The target is the terminase small subunit from Lactobacillus mulieris.

Target sequence: MDIKLVPEQEEALKNYLQELLKTSLSTITSDNKPFVNRESIARYFGVSPTTITNWVKLGCPYIDIEGRKLYGKEAITKWLEEHTKKAL

Starting minibinder sequence: SETEKLLRKLENAETDEEVEKLFNKAIKTARRVLNKASSRSDWKMVAKILFKSMNGLRKLIKLDPKNAQDYRKVLGIIAIAFRIVMMIVNQ

Computed backbone of the complex, before any changes:
């Protein structure tokens, strides 16, 4: 089978490949760590960093290490689930 | 080459933190080569980078099993990219 691509098709595949590779980077970076900073945890849950601060005021768990706050993806997911069950 | 040095470092990395850092560098390098790719040699270099990067992800699954779901998701994405690149290489 002849799979020679015209330039238009090759450019489309390059763009698709670029999108796949970009998604790979964003998924692996800080989002794959179990504990991340406020900006990263906000990105992970799709909310603003201010929302994360408000969650902490409501009892959302975090870890304080040498003055740095870290947020656990698993712990916060569990905390959110407990709040969801309460509202349902 | 600088790319070959990077891929050797990725292959030899022993901690999840170092593997992740080198994986990110490898994917950024692949994006740069892909952006300017015009020859079969360019496409073969992209394929090589993606192949070695998949091995890095398999290593991450073993080194950091708490995040294995995310690594497996990315491994699937890179595998799709690799198959497309190999199709272009073999045309």
């Amino acid at each position: 089978m002849d799979i020679k691509l015209v330039p238009e098709q090759e450019e489309a595949l390059k763009n698709y490949l670029q999108e796949l590779l970009k998604t790979s980077l964003s998924t692996i970076t800080s989002d794959n760590k179990p504990f991340v900073n406020r900006e990263s945890i906000a990105r992970y849950f799709g909310v603003s960093p201010t929302t994360i601060t408000n969650w902490v005021k409501l009892g959302c768990p975090y870890i304080d290490i040498e003055g740095r706050k870290l947020y656990g993806k698993e712990a916060i997911t569990k905390w959110l689930e407990e709040h969801t069950k309460k509202a349902l | 080459s600088e790319t070959e040095k990077l891929l050797r470092k990725l292959e030899n990395a022993e901690t999840d933190e170092e593997v992740e850092k080198l994986f990110n560098k490898a994917i950024k390098t692949a994006r740069r080569v892909l952006n300017k790719a015009s020859s079969r040699s360019d496409w073969k270099m992209v394929a090589k980078i993606l192949f070695k990067s998949m091995n890095g992800l398999r290593k991450l699954i073993k080194l950091d099993p708490k995040n294995a779901q995310d690594y497996r998701k990315v491994l699937g994405i890179i595998a799709i990219a690799f198959r497309i690149v190999m199709m272009i290489v073999n045309q």

All structures and binding outcomes here are computed predictions, and none has been measured in an experiment.

Q: In the binder's third helix, Trp43 hydrogen-bonds to target Glu10 and rests against Glu10, Lys14 and Leu17. What does Trp43→Glu do?

A: The mutant is predicted to bind far worse, so the starting design remains the reference, the best design so far. The mutant cannot be placed reliably on the target. Glutamate probably cannot replace the broad ring covering Leu17, and its charge may repel Glu10.

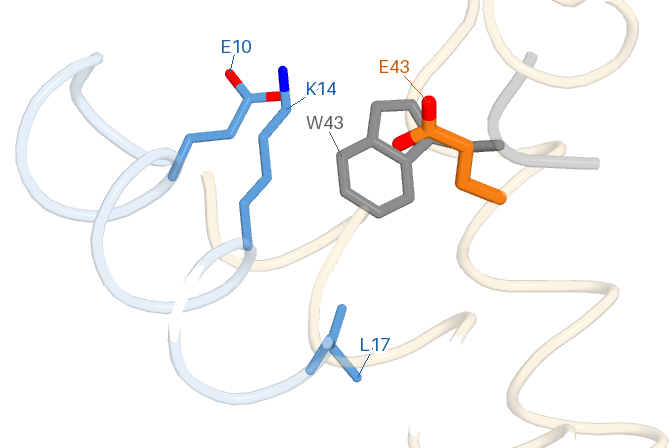
Trp43→Glu is overlaid on the reference pose, with the old side chain gray, the new one orange, and target Glu10, Lys14 and Leu17 blue. Dashes in these pictures mark polar contacts in a single prediction; the description keeps to bonds found in a majority of the models.

Q: Val74, in the binder's fourth helix, contacts target Ser24, Thr27 and Ile28. How does Val74→Ala fare?

A: It ranks better and becomes the reference. Alanine keeps Ser24 and Thr27, while binder Leu50 reaches target Leu21 and binder Ile77 reaches target Thr23. Binder Lys28, Arg31 and Trp43 lose some packing. A smaller side chain may let the helices settle together more comfortably.

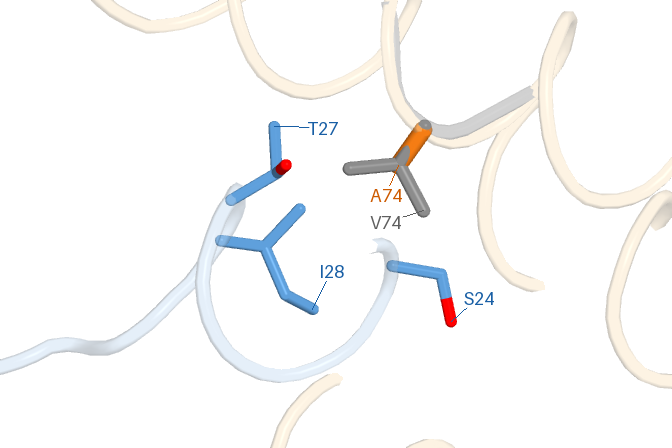
Val74→Ala is shown on the new pose with target Ser24, Thr27 and Ile28.

Q: Binder Ile27, in the second helix, lies against target Leu21 and Leu25, and binder loop residue Ala37 makes a backbone hydrogen bond to target Lys14. What follows from Ile27→Met with Ala37→His?

A: Predicted affinity falls, and the reference stands. Methionine keeps only Leu21, and histidine loses the hydrogen bond. New contacts elsewhere, including a hydrogen bond from binder Ser38 to target Lys14, apparently do not compensate. Either mutation could be responsible.

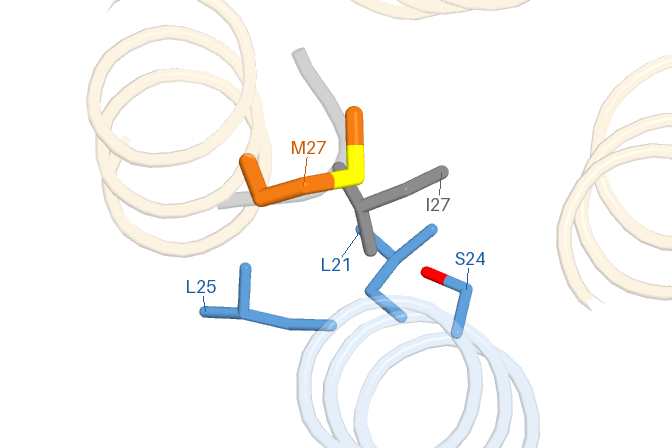
Ile27→Met is shown with target Leu21, Ser24 and Leu25.

Q: Asp70, in the binder's fourth helix, only grazes target Thr27 and Ile28. What is the effect of Asp70→Val?

A: The mutation is predicted to stabilize the complex and joins Ala74 in the reference. Valine sits against target Asn32 and Lys33. Elsewhere, gains include binder Lys66 meeting target Phe35, though binder Ala74 loses target Ser24. A nonpolar group likely suits the hydrocarbon stem of Lys33 and is easier to bury than a charge.

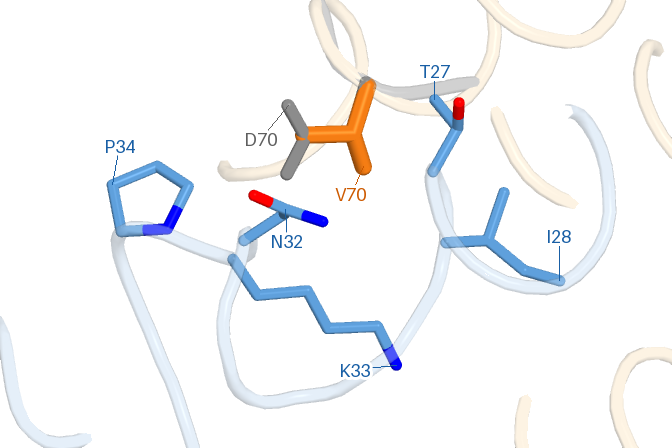
Asp70→Val is shown on the new pose with target Thr27, Ile28, Asn32, Lys33 and Pro34.

Q: The binder's terminal Gln91 brushes target Ile3, Lys4 and Leu5. What happens with Gln91→Val?

A: The ranking is about the same, and glutamine stays. Valine makes contact with target Ile3, but a small contact between two possibly mobile chain ends may be worth little.

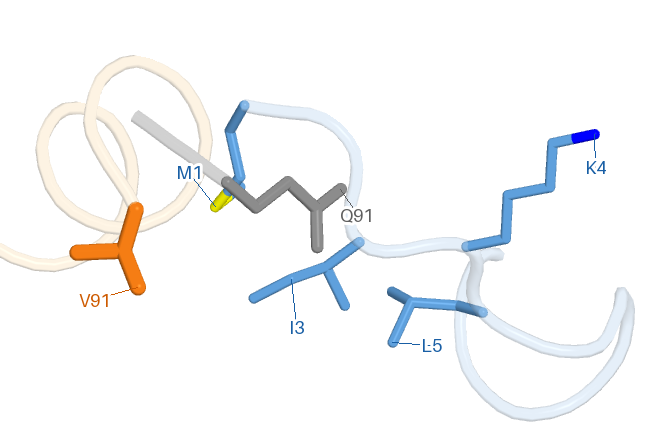
Gln91→Val is shown with target Met1, Ile3, Lys4 and Leu5.

Q: Binder Val70 now rests on target Asn32 and Lys33. How does Val70→Asn compare?

A: This mutant ranks worse, so valine is kept. Asparagine hydrogen-bonds to the backbone of target Thr27 and Asn32, but those bonds may not repay the cost of stripping water from its amide. With valine ahead of both aspartate and asparagine, the site appears to prefer nonpolar packing.

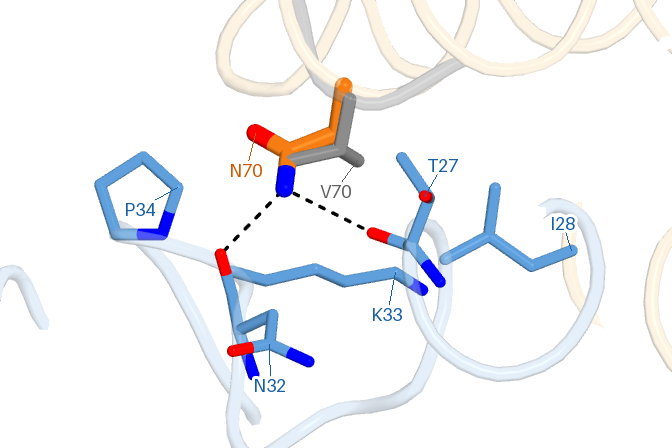
Val70→Asn is shown with target Thr27, Ile28, Asn32, Lys33 and Pro34.

Q: Leu34, in the binder's second helix, meets target Leu17 and Gln18. What does Leu34→Glu do?

A: Predicted affinity falls sharply, and the reference is unchanged. No dependable bound arrangement emerges, so there are no new contacts to inspect. The likely problem is a charge placed against target Leu17 where a hydrophobic partner used to be.

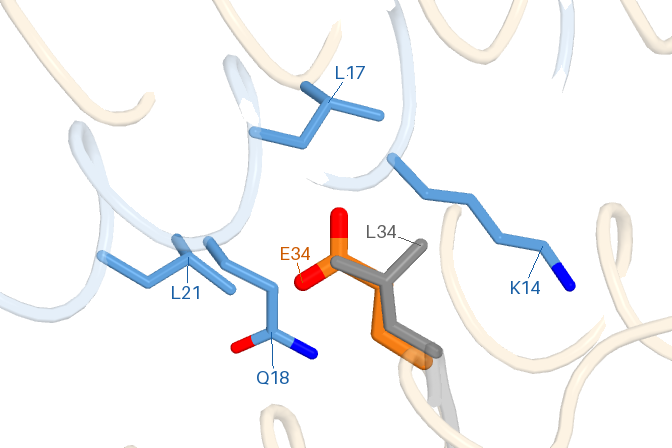
Leu34→Glu is overlaid on the reference pose with target Lys14, Leu17, Gln18 and Leu21.

Q: Binder Asn24, in the second helix, touches target Leu25, and binder Ala74 touches target Thr27. What if Asn24→Ile is combined with Ala74→Val?

A: The pair is predicted to destabilize the complex and is dropped. Isoleucine adds target Ile28 and valine adds Ser24 and Ile28, while binder Lys28 and Ala81 lose target Leu25 and Leu20, respectively. Crowding at position 74 would fit the earlier preference for alanine, although the effect of Ile24 cannot be separated.

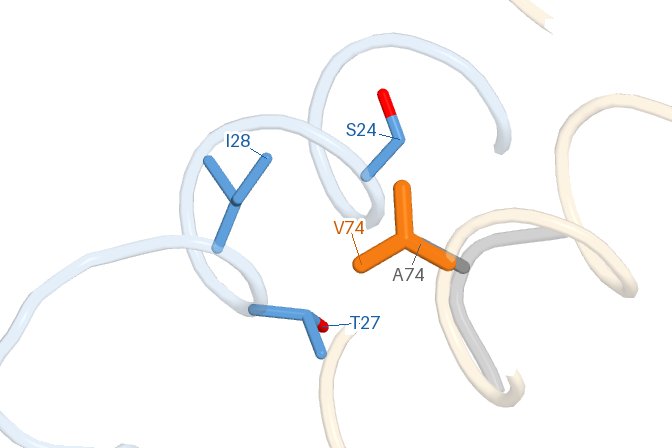
Ala74→Val is shown with target Ser24, Thr27 and Ile28.

Q: Late in the binder's fourth helix, Ile88 leans on target Leu13. How does Ile88→Thr fare?

A: Predicted binding hardly changes, and the reference keeps isoleucine. Threonine contacts target Ile3 instead, so one nonpolar contact may substitute for another at this edge of the interface.

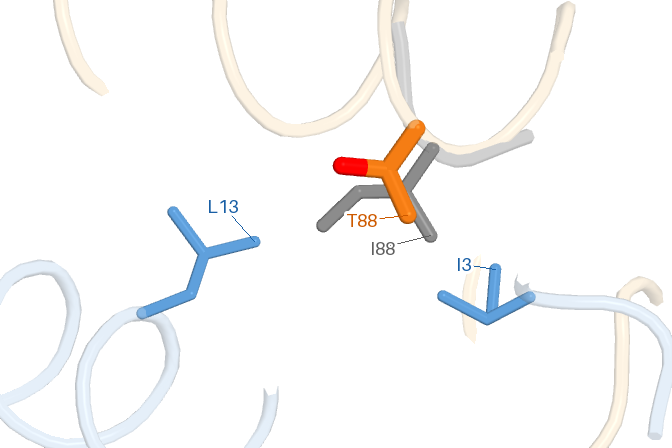
Ile88→Thr is shown with target Ile3 and Leu13.

Q: Binder Leu63, in the third helix, skims target Arg68. Binder Tyr71, in the fourth, lies against target Ile28 and Lys33 and hydrogen-bonds to the latter. What comes of Leu63→Tyr with Tyr71→Met?

A: The double mutant is predicted to bind worse, and neither mutation is kept. Tyr63 finds no lasting contact with the target, and Met71 only just reaches Lys33. Losing the ring and hydroxyl of Tyr71 is a plausible cause, but neither mutation is tested alone.

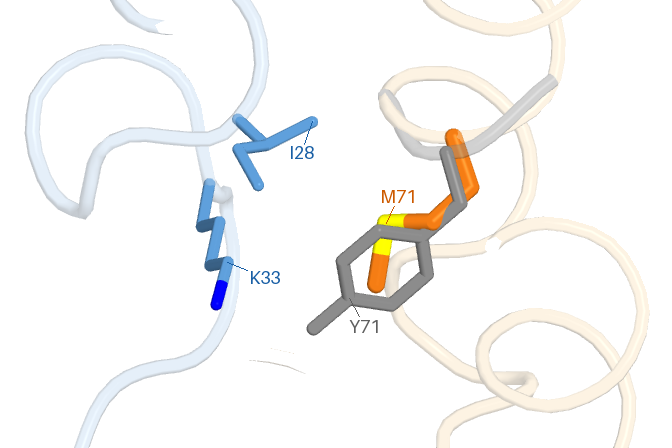
Tyr71→Met is shown with target Ile28 and Lys33.

Q: Ile78, in the binder's fourth helix, contacts target Ser24. What about Ile78→Leu?

A: It ranks about level with the reference, which stays. Leucine makes the same contact, suggesting that either shape of hydrophobic side chain fits here.

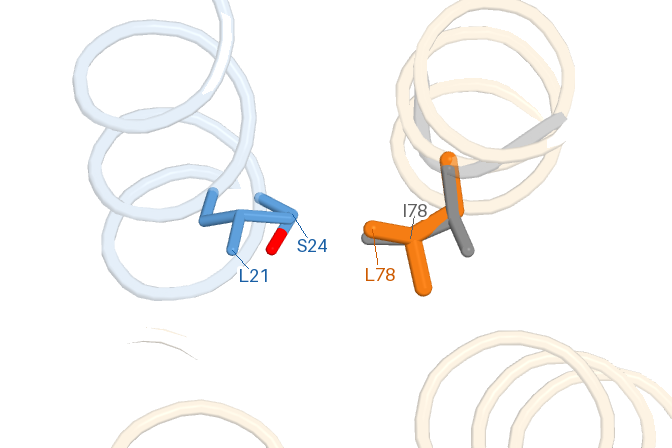
Ile78→Leu is shown with target Leu21 and Ser24.

Q: In the same helix, binder Lys73 lies along target Thr27. What does Lys73→Gln do?

A: Predicted affinity holds roughly steady, and lysine is retained. Glutamine has only a faint contact with Thr27, so neither that packing nor the positive charge seems to contribute much.

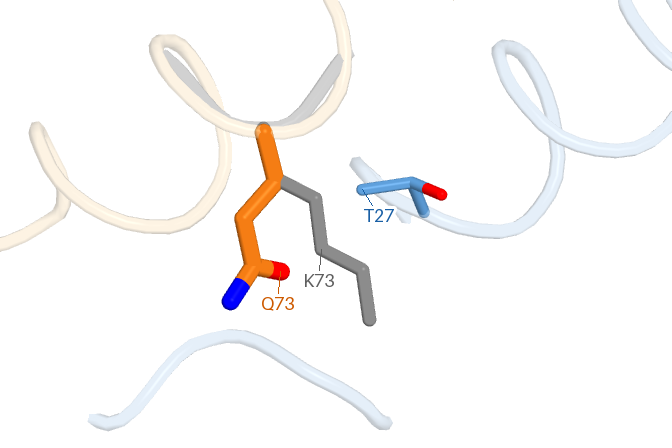
Lys73→Gln is shown with target Thr27.

Q: Binder Ala37 hydrogen-bonds through its backbone to target Lys14. How does Ala37→Ser compare?

A: The two rank about equally, and alanine stays. Serine preserves the bond, which does not directly involve the side chain. Binder Leu34 gains contact with target Lys14, and binder Ser38 hydrogen-bonds to target Glu10, but the contacts do not explain why this brings no benefit.

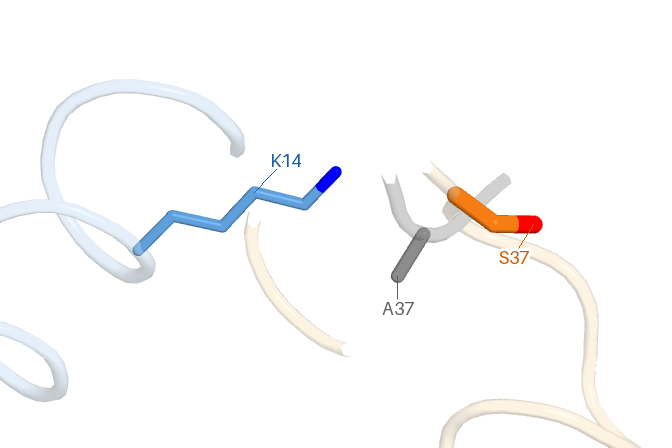
Ala37→Ser is shown with target Lys14.

Q: Binder loop residue Asn67 touches target Lys33 and Phe35 and hydrogen-bonds to the Phe35 backbone, while binder Lys73 touches target Thr27. What happens with Asn67→Tyr and Lys73→Tyr together?

A: They are predicted to destabilize the complex greatly, and the reference stands. Tyr67 keeps the hydrogen bond and Lys33 but shifts its packing from Phe35 to Pro34, and Tyr73 still meets Thr27. Binder Lys66 loses target Phe35 and Ile63. The added bulk may dislodge the binder's loop, though the loss cannot be assigned to one tyrosine.

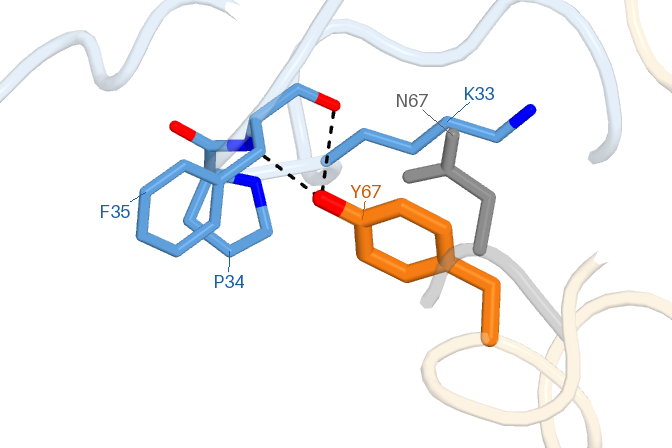
Asn67→Tyr is shown with target Lys33, Pro34 and Phe35.

Q: Binder Ile27 spans target Leu21 and Leu25. What is the effect of Ile27→Thr?

A: There is little change in rank, so isoleucine remains. Threonine keeps only Leu25, while binder Ala74 and Ile77 pick up target Ser24, perhaps offsetting the loss.

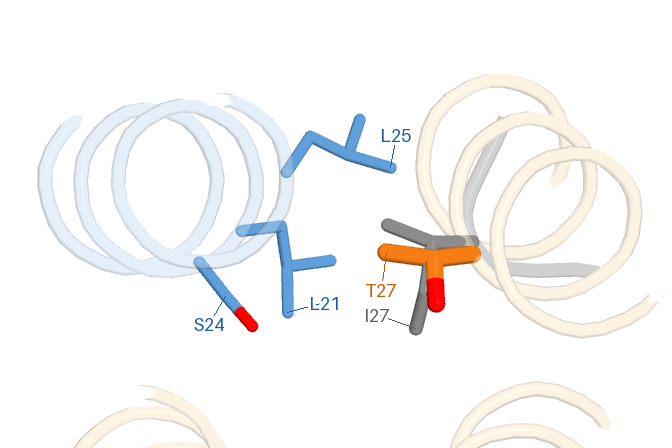
Ile27→Thr is shown with target Leu21, Ser24 and Leu25.

Q: Asn35, in the binder's second helix, makes glancing contact with target Lys14 and Gln18. How does Asn35→Asp fare?

A: The mutant is predicted to bind about as well and is not carried forward. Aspartate stays just as peripheral, probably too exposed to water to gain much from the charge on Lys14.

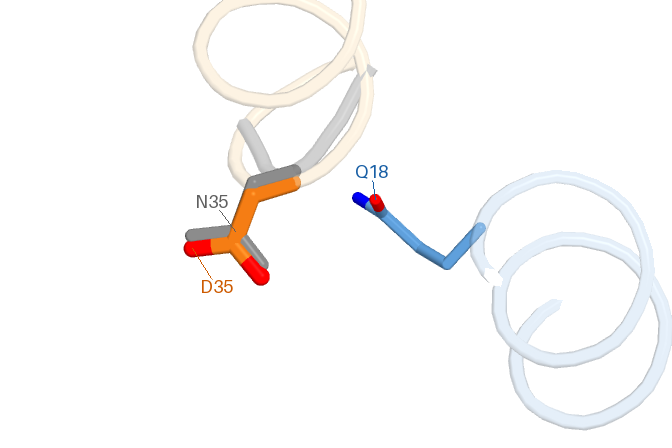
Asn35→Asp is shown with target Gln18.

Q: Binder loop residue Lys66 rests on target Phe35 and Ile63, and binder Gln91 lightly touches target Ile3, Lys4 and Leu5. What follows from Lys66→Leu with Gln91→Met?

A: Predicted affinity rises, and this mutant becomes the reference. Leucine keeps Phe35 and Ile63, and methionine settles against Leu5, though binder Ile84 loses target Leu13. Both mutations offer nonpolar side chains to nonpolar partners, so either or both may account for the gain.

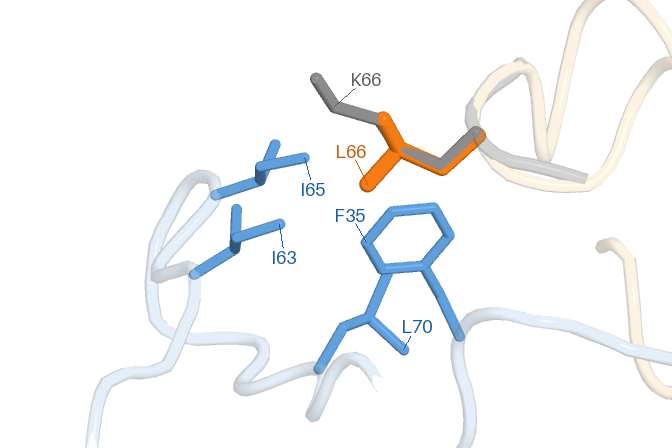
Lys66→Leu is shown with target Phe35, Ile63, Ile65 and Leu70.

The best design overall carries Lys66→Leu, Asp70→Val, Val74→Ala and Gln91→Met. It ranks far better than the start, and its interface is predicted with confidence.

Final sequence: SETEKLLRKLENAETDEEVEKLFNKAIKTARRVLNKASSRSDWKMVAKILFKSMNGLRKLIKLDPLNAQVYRKALGIIAIAFRIVMMIVNM

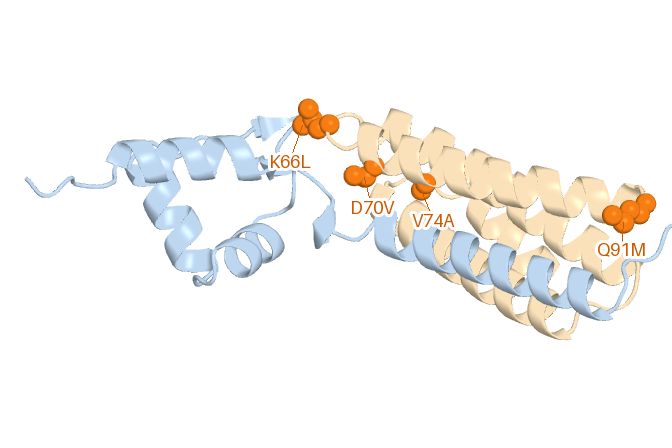
The whole final complex is shown with the target pale blue, the binder pale orange, and side chains that differ from the start as orange spheres.

The predictions favor a binder that covers the hydrophobic face of the target's helix, from Leu13 to Ile28. Binder Trp43 and Leu34 appear central, both supplying large nonpolar side chains to target Leu17. Binder Phe23, Ile27, Ile77, Ile84 and Val85 extend that cover. Alongside it, binder Arg31 hydrogen-bonds to target Gln18, and binder Asp16 and Glu20 form salt bridges with target Arg68 and Lys33, respectively, though no mutant tests these polar contacts.

Toward the end of the target's helix and the loop beyond it, the predictions favor a small alanine at binder position 74 and a nonpolar valine at 70. On the less certain evidence of paired mutations, they also favor binder Tyr71 against target Ile28 and Lys33, a compact Asn67 beside target Phe35, and hydrophobic side chains at binder positions 66 and 91. Binder positions 27, 35, 37, 73, 78 and 88 each tolerate a modest substitution. The changes to avoid, by these predictions, are a negative charge at 34 or 43, a polar side chain at 70, extra bulk at 74, and large rings at 67 and 73 together.